Side-chain changes in a nanobody against an MqsR family toxin

The target was a type II toxin-antitoxin system MqsR family toxin from Burkholderiales.

Target sequence: MAQPHGFKAVRAAVVAALLEGTYQHEARRHVDVKNLLATGEVSAVDLADLLRRSDGAGYTRSPLHGGLNIDCHILRASGWYVKFYFIDPVTIFISVHR

Starting nanobody, numbered sequentially along the chain: EVQLVESGGGLVQPGGSLTLSCAASGSIRFVIVMAWYRQAPGKKRELVAEIGFAGNTDYMDSVKGRFTISRDNAKNSVYLQMNSLRAEDTAVYYCAARILTRRGKEEDHWGQGTLVTVSS

Structure prediction before any mutation:
């Protein structure tokens, strides 16, 4: 399965992952690296709605370290910061906060 | 089958240092997070430190500045450098990993534990 590339493809993929429940989280504690999706302080449906409204102005992409040729994606929407990457068939959230 | 194997535990004096190691092997597609937990007698198991594939770390407050977690993604291995050890660090230390299997399933796996004793 091809990696999404470009803002619209990335947004569509992460929104789909949130709505389908095909995502996981990188951290367990979420103290030093905040993830409000993992703690339940924001729901997957609400986060998907927030990201669906994003316009790409706050989108960034950078290589994820580790030599696997994987991109790390950041979406900023409505004051939220959302950082994640894709490992087919799942989406891995690193950070989700305001 | 996934297996986590710890090493490096032992007896050390207060103020001393130890390095714990853990390697994950088996039918693993991706290791999402690796962590060290510990459990002292009569206490609940607690998360000591964790490190994600991207290198982000999280530490319990009492070990910040003394312990350093690191990982080698090529070897699916995690390390815990423990410096300035105290008697209260005495515990069985467990390696844990959340992995993505070849079938795309998330699984949590644990090692058997390695004893660290800090005693004068």
């Amino acid at each position: 399965m091809a990696q999404p590339h470009g803002f619209k493809a990335v947004r569509a993929a992460v929104v789909a992952a949130l709505l389908e429940g095909t995502y996981q989280h990188e951290a367990r504690r979420h103290v030093d690296v905040k993830n409000l999706l993992a703690t339940g302080e924001v729901s997957a449906v609400d986060l998907a709605d927030l990201l669906r409204r994003s316009d790409g102005a706050g989108y960034t992409r950078s290589p994820l370290h580790g030599g696997l040729n994987i991109d790390c994606h950041i979406l900023r929407a409505s004051g939220w910061y959302v950082k994640f990457y894709f490992i087919d068939p799942v989406t891995i959230f690193i950070s989700v906060h305001r | 089958e996934v297996q986590l194997v710890e090493s490096g535990g032992g007896l050390v004096q207060p103020g001393g240092s130890l390095t714990l190691s853990c390697a994950a092997s088996g039918s693993i597609r991706f290791v999402i997070v690796m962590a060290w937990y510990r459990q002292a007698p009569g206490k609940k198991r607690e998360l000591v430190a964790e490190i994600g594939f991207a290198g982000n770390t999280d530490y319990m407050d009492s070990v910040k500045g003394r312990f350093t977690i690191s990982r080698d993604n090529a070897k699916n291995s995690v390390y815990l450098q423990m410096n300035s050890l105290r008697a209260e660090d005495t515990a069985v230390y467990y390696c844990a990993a959340r992995i993505l299997t070849r079938r795309g399933k998330e699984e949590d796996h644990w090692g058997q534990g390695t004893l660290v004793t800090v005693s004068s």

All structures and outcomes here were predicted by computation, with no binding measurements behind them.

The first candidate carried N56→I in CDR2, where the asparagine had rested against target V33. It ranked worse than the starting design, which remained the template. The isoleucine touched target E26 and I94 instead, and nearby binder D58 lost its hydrogen bonds to the target backbone at H30, V31 and D32. The new packing probably did not repay that loss.

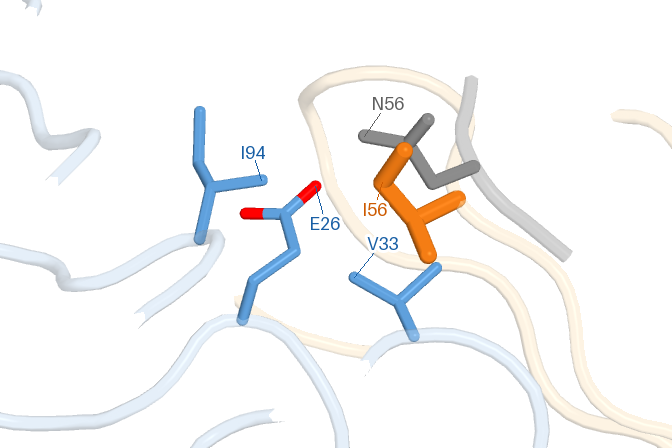
N56→I near target E26, V33 and I94, with the old side chain gray, the new one orange and target residues blue. Only one of the repeated predictions is pictured each time, with dashes for its possible hydrogen bonds; the text follows the consensus of the predictions, so the two can differ.

D58→T replaced the CDR2 aspartate that formed a salt bridge with target R29 and bonded to the backbone of target H30, V31 and D32. By the model, this candidate was less likely to bind. Threonine only grazed target H30, and binder E50 lost its bond to the target R29 backbone. A carboxylate seemed to suit this loop, even with the like charge of target D32 nearby.

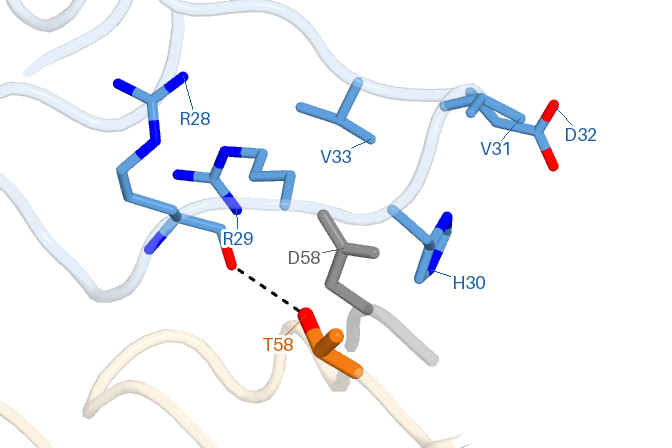
D58→T beside the target stretch from R28 to V33.

F53→Y added a hydroxyl to a CDR2 ring that lay against target L64, G66 and L68. The candidate ranked better and became the template. Tyrosine kept the contacts with L64 and L68 and the backbone hydrogen bond to target E26. Elsewhere, binder F30 reached target I70, binder A54 met target I94, and framework N73 bonded to the target H65 backbone. The hydroxyl had no evident partner, so the gain may have come from a small resettling of the interface.

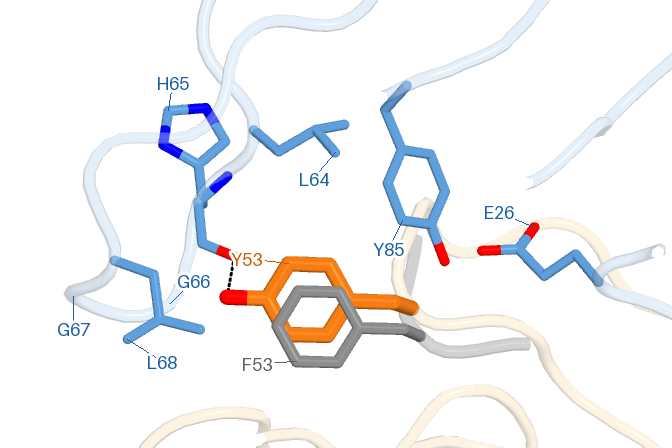
F53→Y with target E26, Y85 and the stretch from L64 to L68.

Next came E50→M, at a CDR2 glutamate that touched target A27 and R28 and hydrogen-bonded to the backbone of target R28 and R29. It ranked far worse. Methionine contacted target A27 and V31 without those bonds, while framework Y37 and L47 parted from target R28 and R29, respectively. The likely cause was removal of a carboxylate, which accepts hydrogen bonds from backbone amides much better than a thioether does.

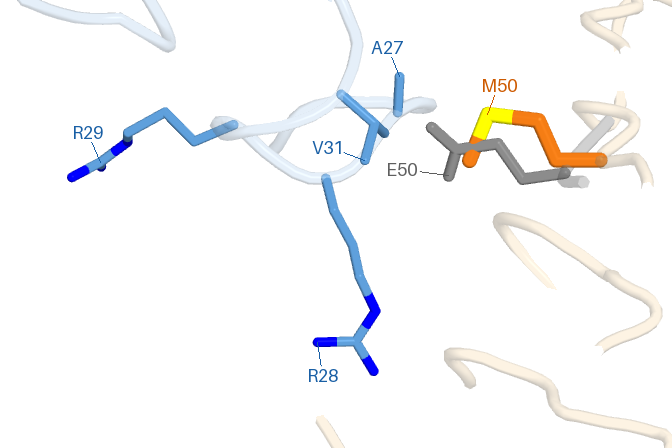
E50→M among target A27, R28, R29 and V31.

Y59→E altered a CDR2 residue whose backbone bonded to target R29 and D32. The model rated this candidate less likely to bind. The bond to target R29 survived, but the one to D32 did not, and binder F30 lost touch with target I70. Repulsion between the new glutamate and target D32 was a plausible reason.

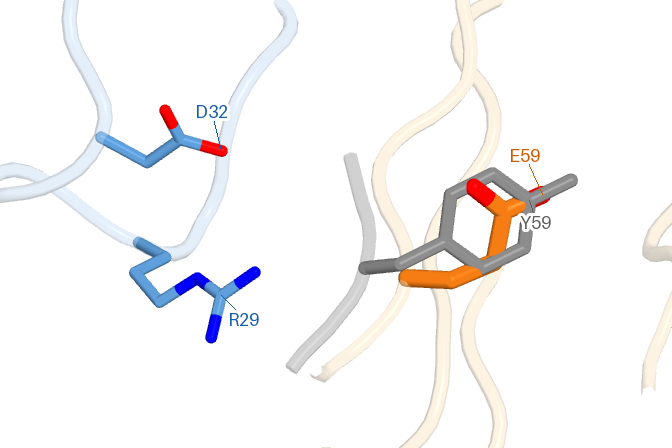
Y59→E with target R29 and D32.

In CDR1, I32→V shortened a side chain that sat against target strand residue I92. This ranked better and joined Y53 in the template. Valine leaned on target E26, and the backbone of binder G104 in CDR3 gained a hydrogen bond to target Q24, although framework Y37 lost its bond to target R28. The contacts did not clearly explain the gain, which may have been indirect.

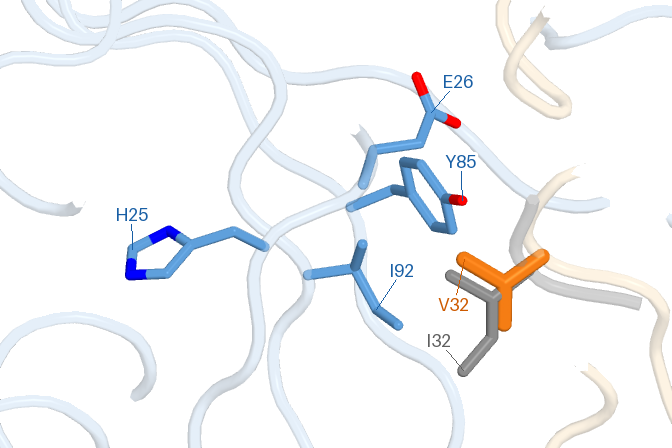
I32→V near target H25, E26, Y85 and I92.

L100→F put a ring in CDR3 where leucine had contacted target I87 and V90. The ranking was about the same, so the template kept leucine. Phenylalanine held only V90. Binder E106 gained a hydrogen bond to target Q24, while binder V33 and A54 lost contacts with target E26. Gains and losses may have roughly cancelled.

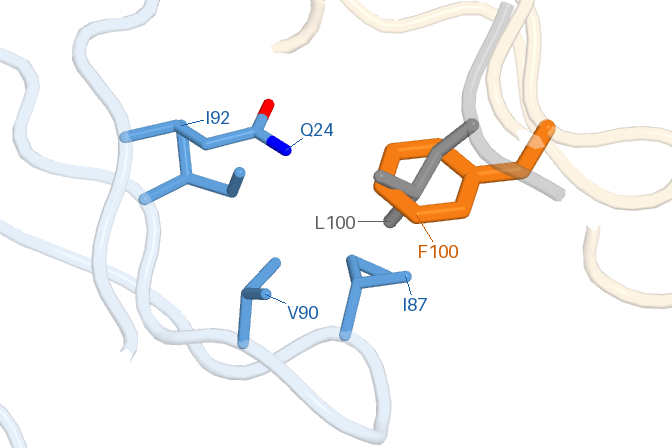
L100→F with target Q24, I87, V90 and I92.

E50→F exchanged the binder glutamate bonded to the backbone of target R28 and R29 for an aromatic residue. By the model, the result was far less likely to bind. No reliable arrangement of the complex emerged, so new contacts could not be read. A phenyl ring could not have supplied the glutamate's hydrogen bonds, and its bulk may also have crowded the loop.

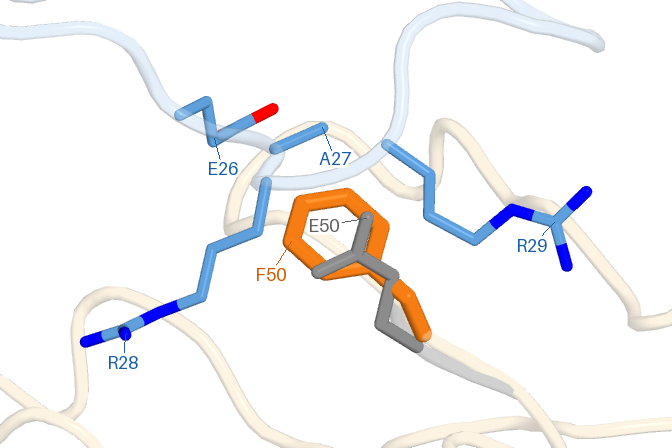
E50→F laid onto the template's pose, beside target E26, A27, R28 and R29.

E50→D kept the charge but removed a methylene from the side chain that reached target A27, R28 and R29. This candidate ranked far worse than the template. Aspartate still touched R28 but made no bonds to the target backbone, and binder G104 lost its bond to target Q24. Charge alone was evidently insufficient, and the position appeared to need a carboxylate at glutamate's length.

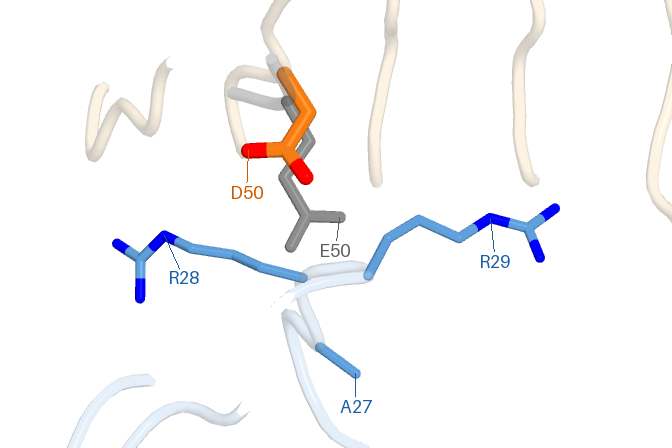
E50→D with target A27, R28 and R29.

V33→Y enlarged a binder CDR1 residue that nestled against target E26. The ranking was far worse, and the model could not place the nanobody on the target with confidence. With no contacts to inspect, the reason remained a guess: the space beside E26 may have been too tight for a ring.

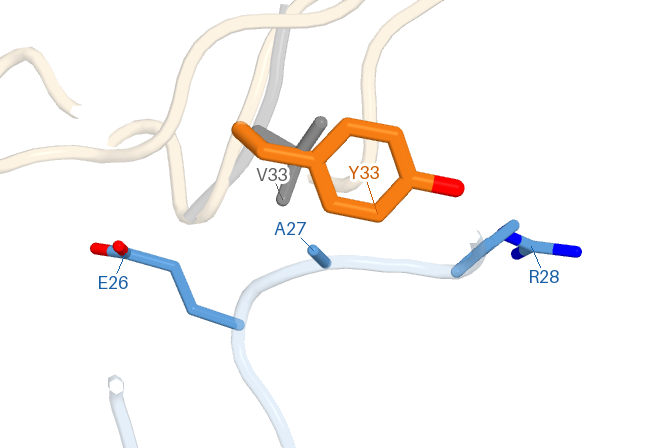
V33→Y superimposed on the template's pose, near target E26, A27 and R28.

V32→K placed a long, positive side chain where the CDR1 valine touched target E26. The candidate was more likely to bind, by the model, and was carried forward as the template. Lysine lay along target E26 and I92 and hydrogen-bonded to target Q24 and the H25 backbone. Framework Y37 regained its bond to target R28, while binder R98 gave up its bonds to the target H25 and E26 backbone. Lysine probably helped by combining a nonpolar stem for packing with an amine that reached polar partners.

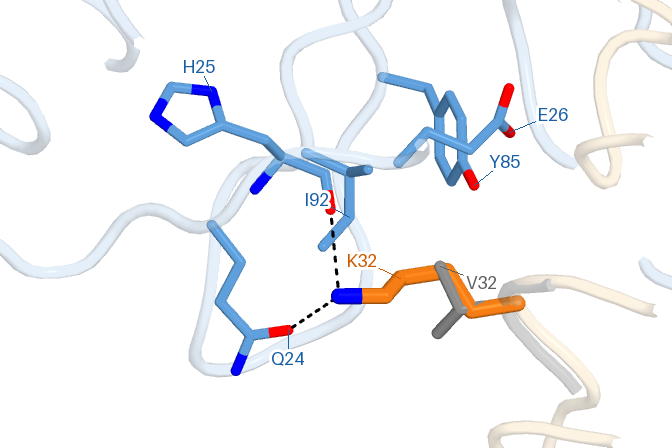
V32→K among target Q24, H25, E26, Y85 and I92.

F30→S removed the CDR1 ring that covered target L68, I70, Y85 and I87. It ranked far worse. The nanobody shifted on the target, with serine touching I87 and bonding to the target D88 backbone. Binder R29 gained a salt bridge to D88, but binder K32 lost its contacts with target H25 and E26. The new polar links apparently could not replace burial of the hydrophobic patch.

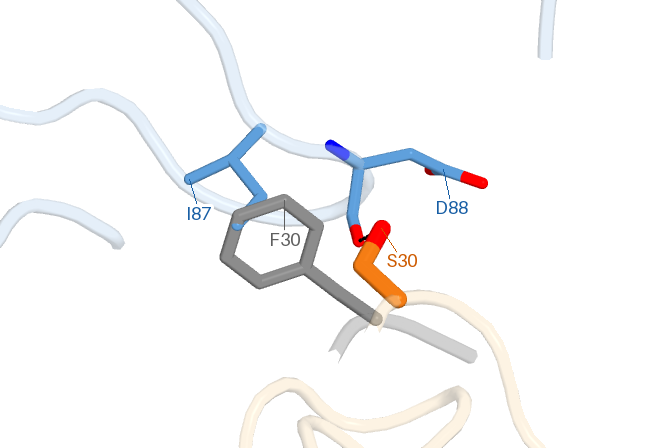
F30→S near target I87 and D88, with the template laid onto the new pose.

V33→T swapped a methyl for a hydroxyl on the binder valine next to target E26. Predicted likelihood of binding was essentially unchanged, and valine stayed in the template. Threonine formed a hydrogen bond to the E26 backbone. Taken with the tyrosine result, this suggested that compact size mattered more here than polarity.

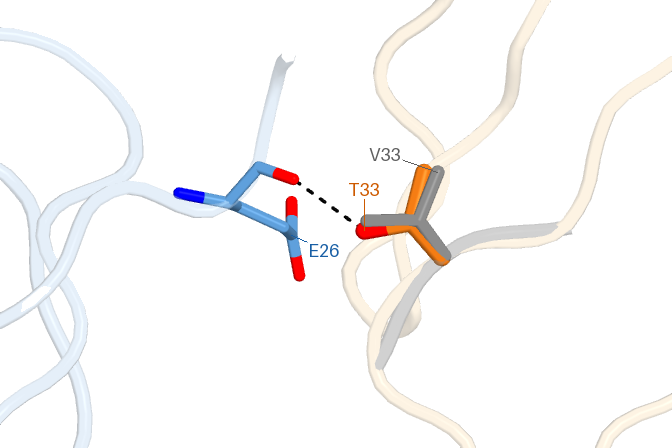
V33→T beside target E26.

F30→L substituted a smaller hydrophobic side chain for the ring spanning target L68, I70, Y85 and I87. The candidate ranked worse. Leucine reached only L68 and Y85, and binder K32 and E50 lost packing against target E26 and A27, respectively. The setback was milder than with serine, consistent with a patch that rewarded fuller nonpolar coverage.

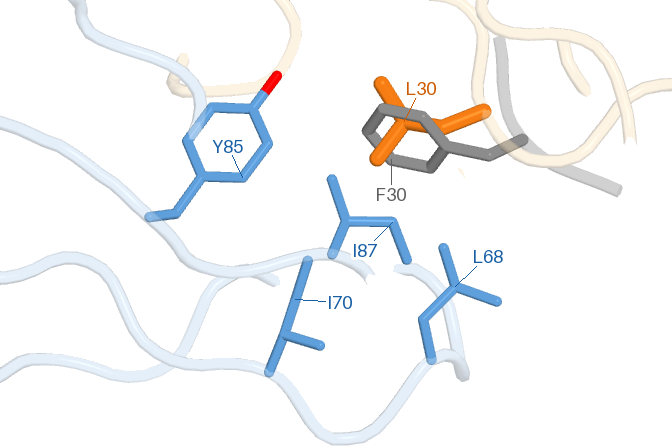
F30→L with target L68, I70, Y85 and I87.

G52→S added a side chain at a CDR2 glycine that only brushed target E26. The model judged it less likely to bind. Serine pressed against E26 and hydrogen-bonded to it, but binder E50, N56 and D58 lost contacts with target A27, I94 and V31, respectively. Making room for the serine may have displaced the rest of CDR2.

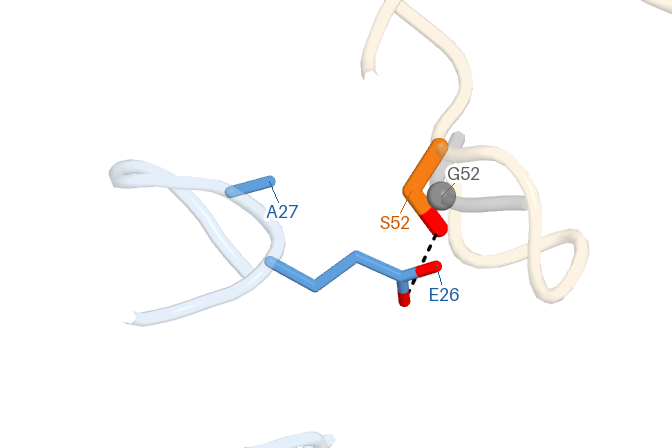
G52→S next to target E26 and A27.

L100→M replaced the branched CDR3 side chain resting on target I87 with an unbranched one. This ranked far worse. Methionine only skimmed target D88 and V90, binder G104 and E106 lost their contacts with target Q24, and binder F30 lost target I70. Since phenylalanine had been tolerated in an earlier template, methionine's greater flexibility may have left CDR3 poorly seated.

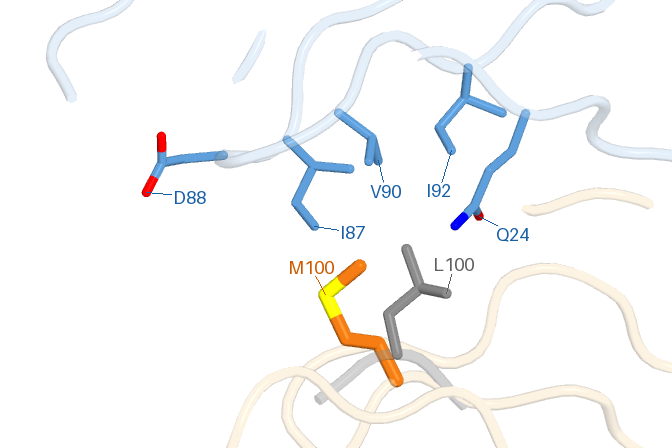
L100→M near target Q24, I87, D88, V90 and I92.

The best design overall carried I32→K/F53→Y, with the lysine reached by way of valine. It ranked far better than the starting nanobody, and its interface was predicted with confidence.

Final sequence: EVQLVESGGGLVQPGGSLTLSCAASGSIRFVKVMAWYRQAPGKKRELVAEIGYAGNTDYMDSVKGRFTISRDNAKNSVYLQMNSLRAEDTAVYYCAARILTRRGKEEDHWGQGTLVTVSS

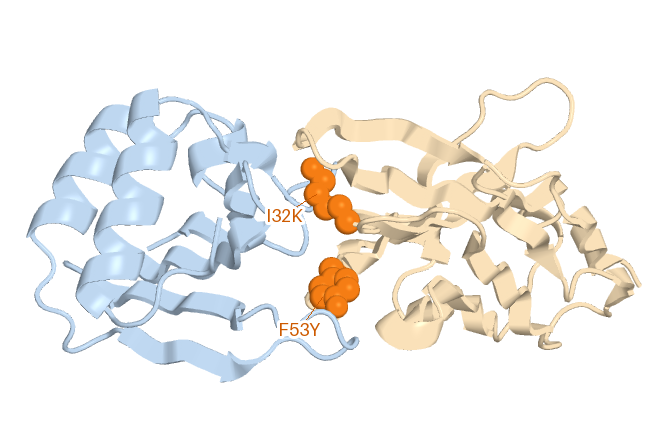
The whole final complex, with the target pale blue, the binder pale orange and the side chains of I32→K/F53→Y as orange spheres.

The predictions favored a binder that met the target stretch from Q24 to D32 with polar groups, often bonding to its backbone. Binder position 50 needed glutamate's carboxylate and reach. Aspartate suited position 58, where it also paired with target R29, and lysine did best at 32, reaching target Q24 and H25. On the target's hydrophobic surface, the model preferred binder F30 over target L68, I70, Y85 and I87, binder Y53 against target L64, L68 and I70, and leucine or phenylalanine at binder 100, near target I87 and V90.

Beside target E26, the predictions favored keeping the binder compact, with valine or threonine at 33 and glycine at 52. They argued against a shorter or nonpolar residue at 50, a smaller one at 30, a ring at 33, isoleucine at 56, glutamate at 59 and methionine at 100. They also cautioned against gaining a local contact at the cost of the CDR2 hydrogen bonds to the target backbone.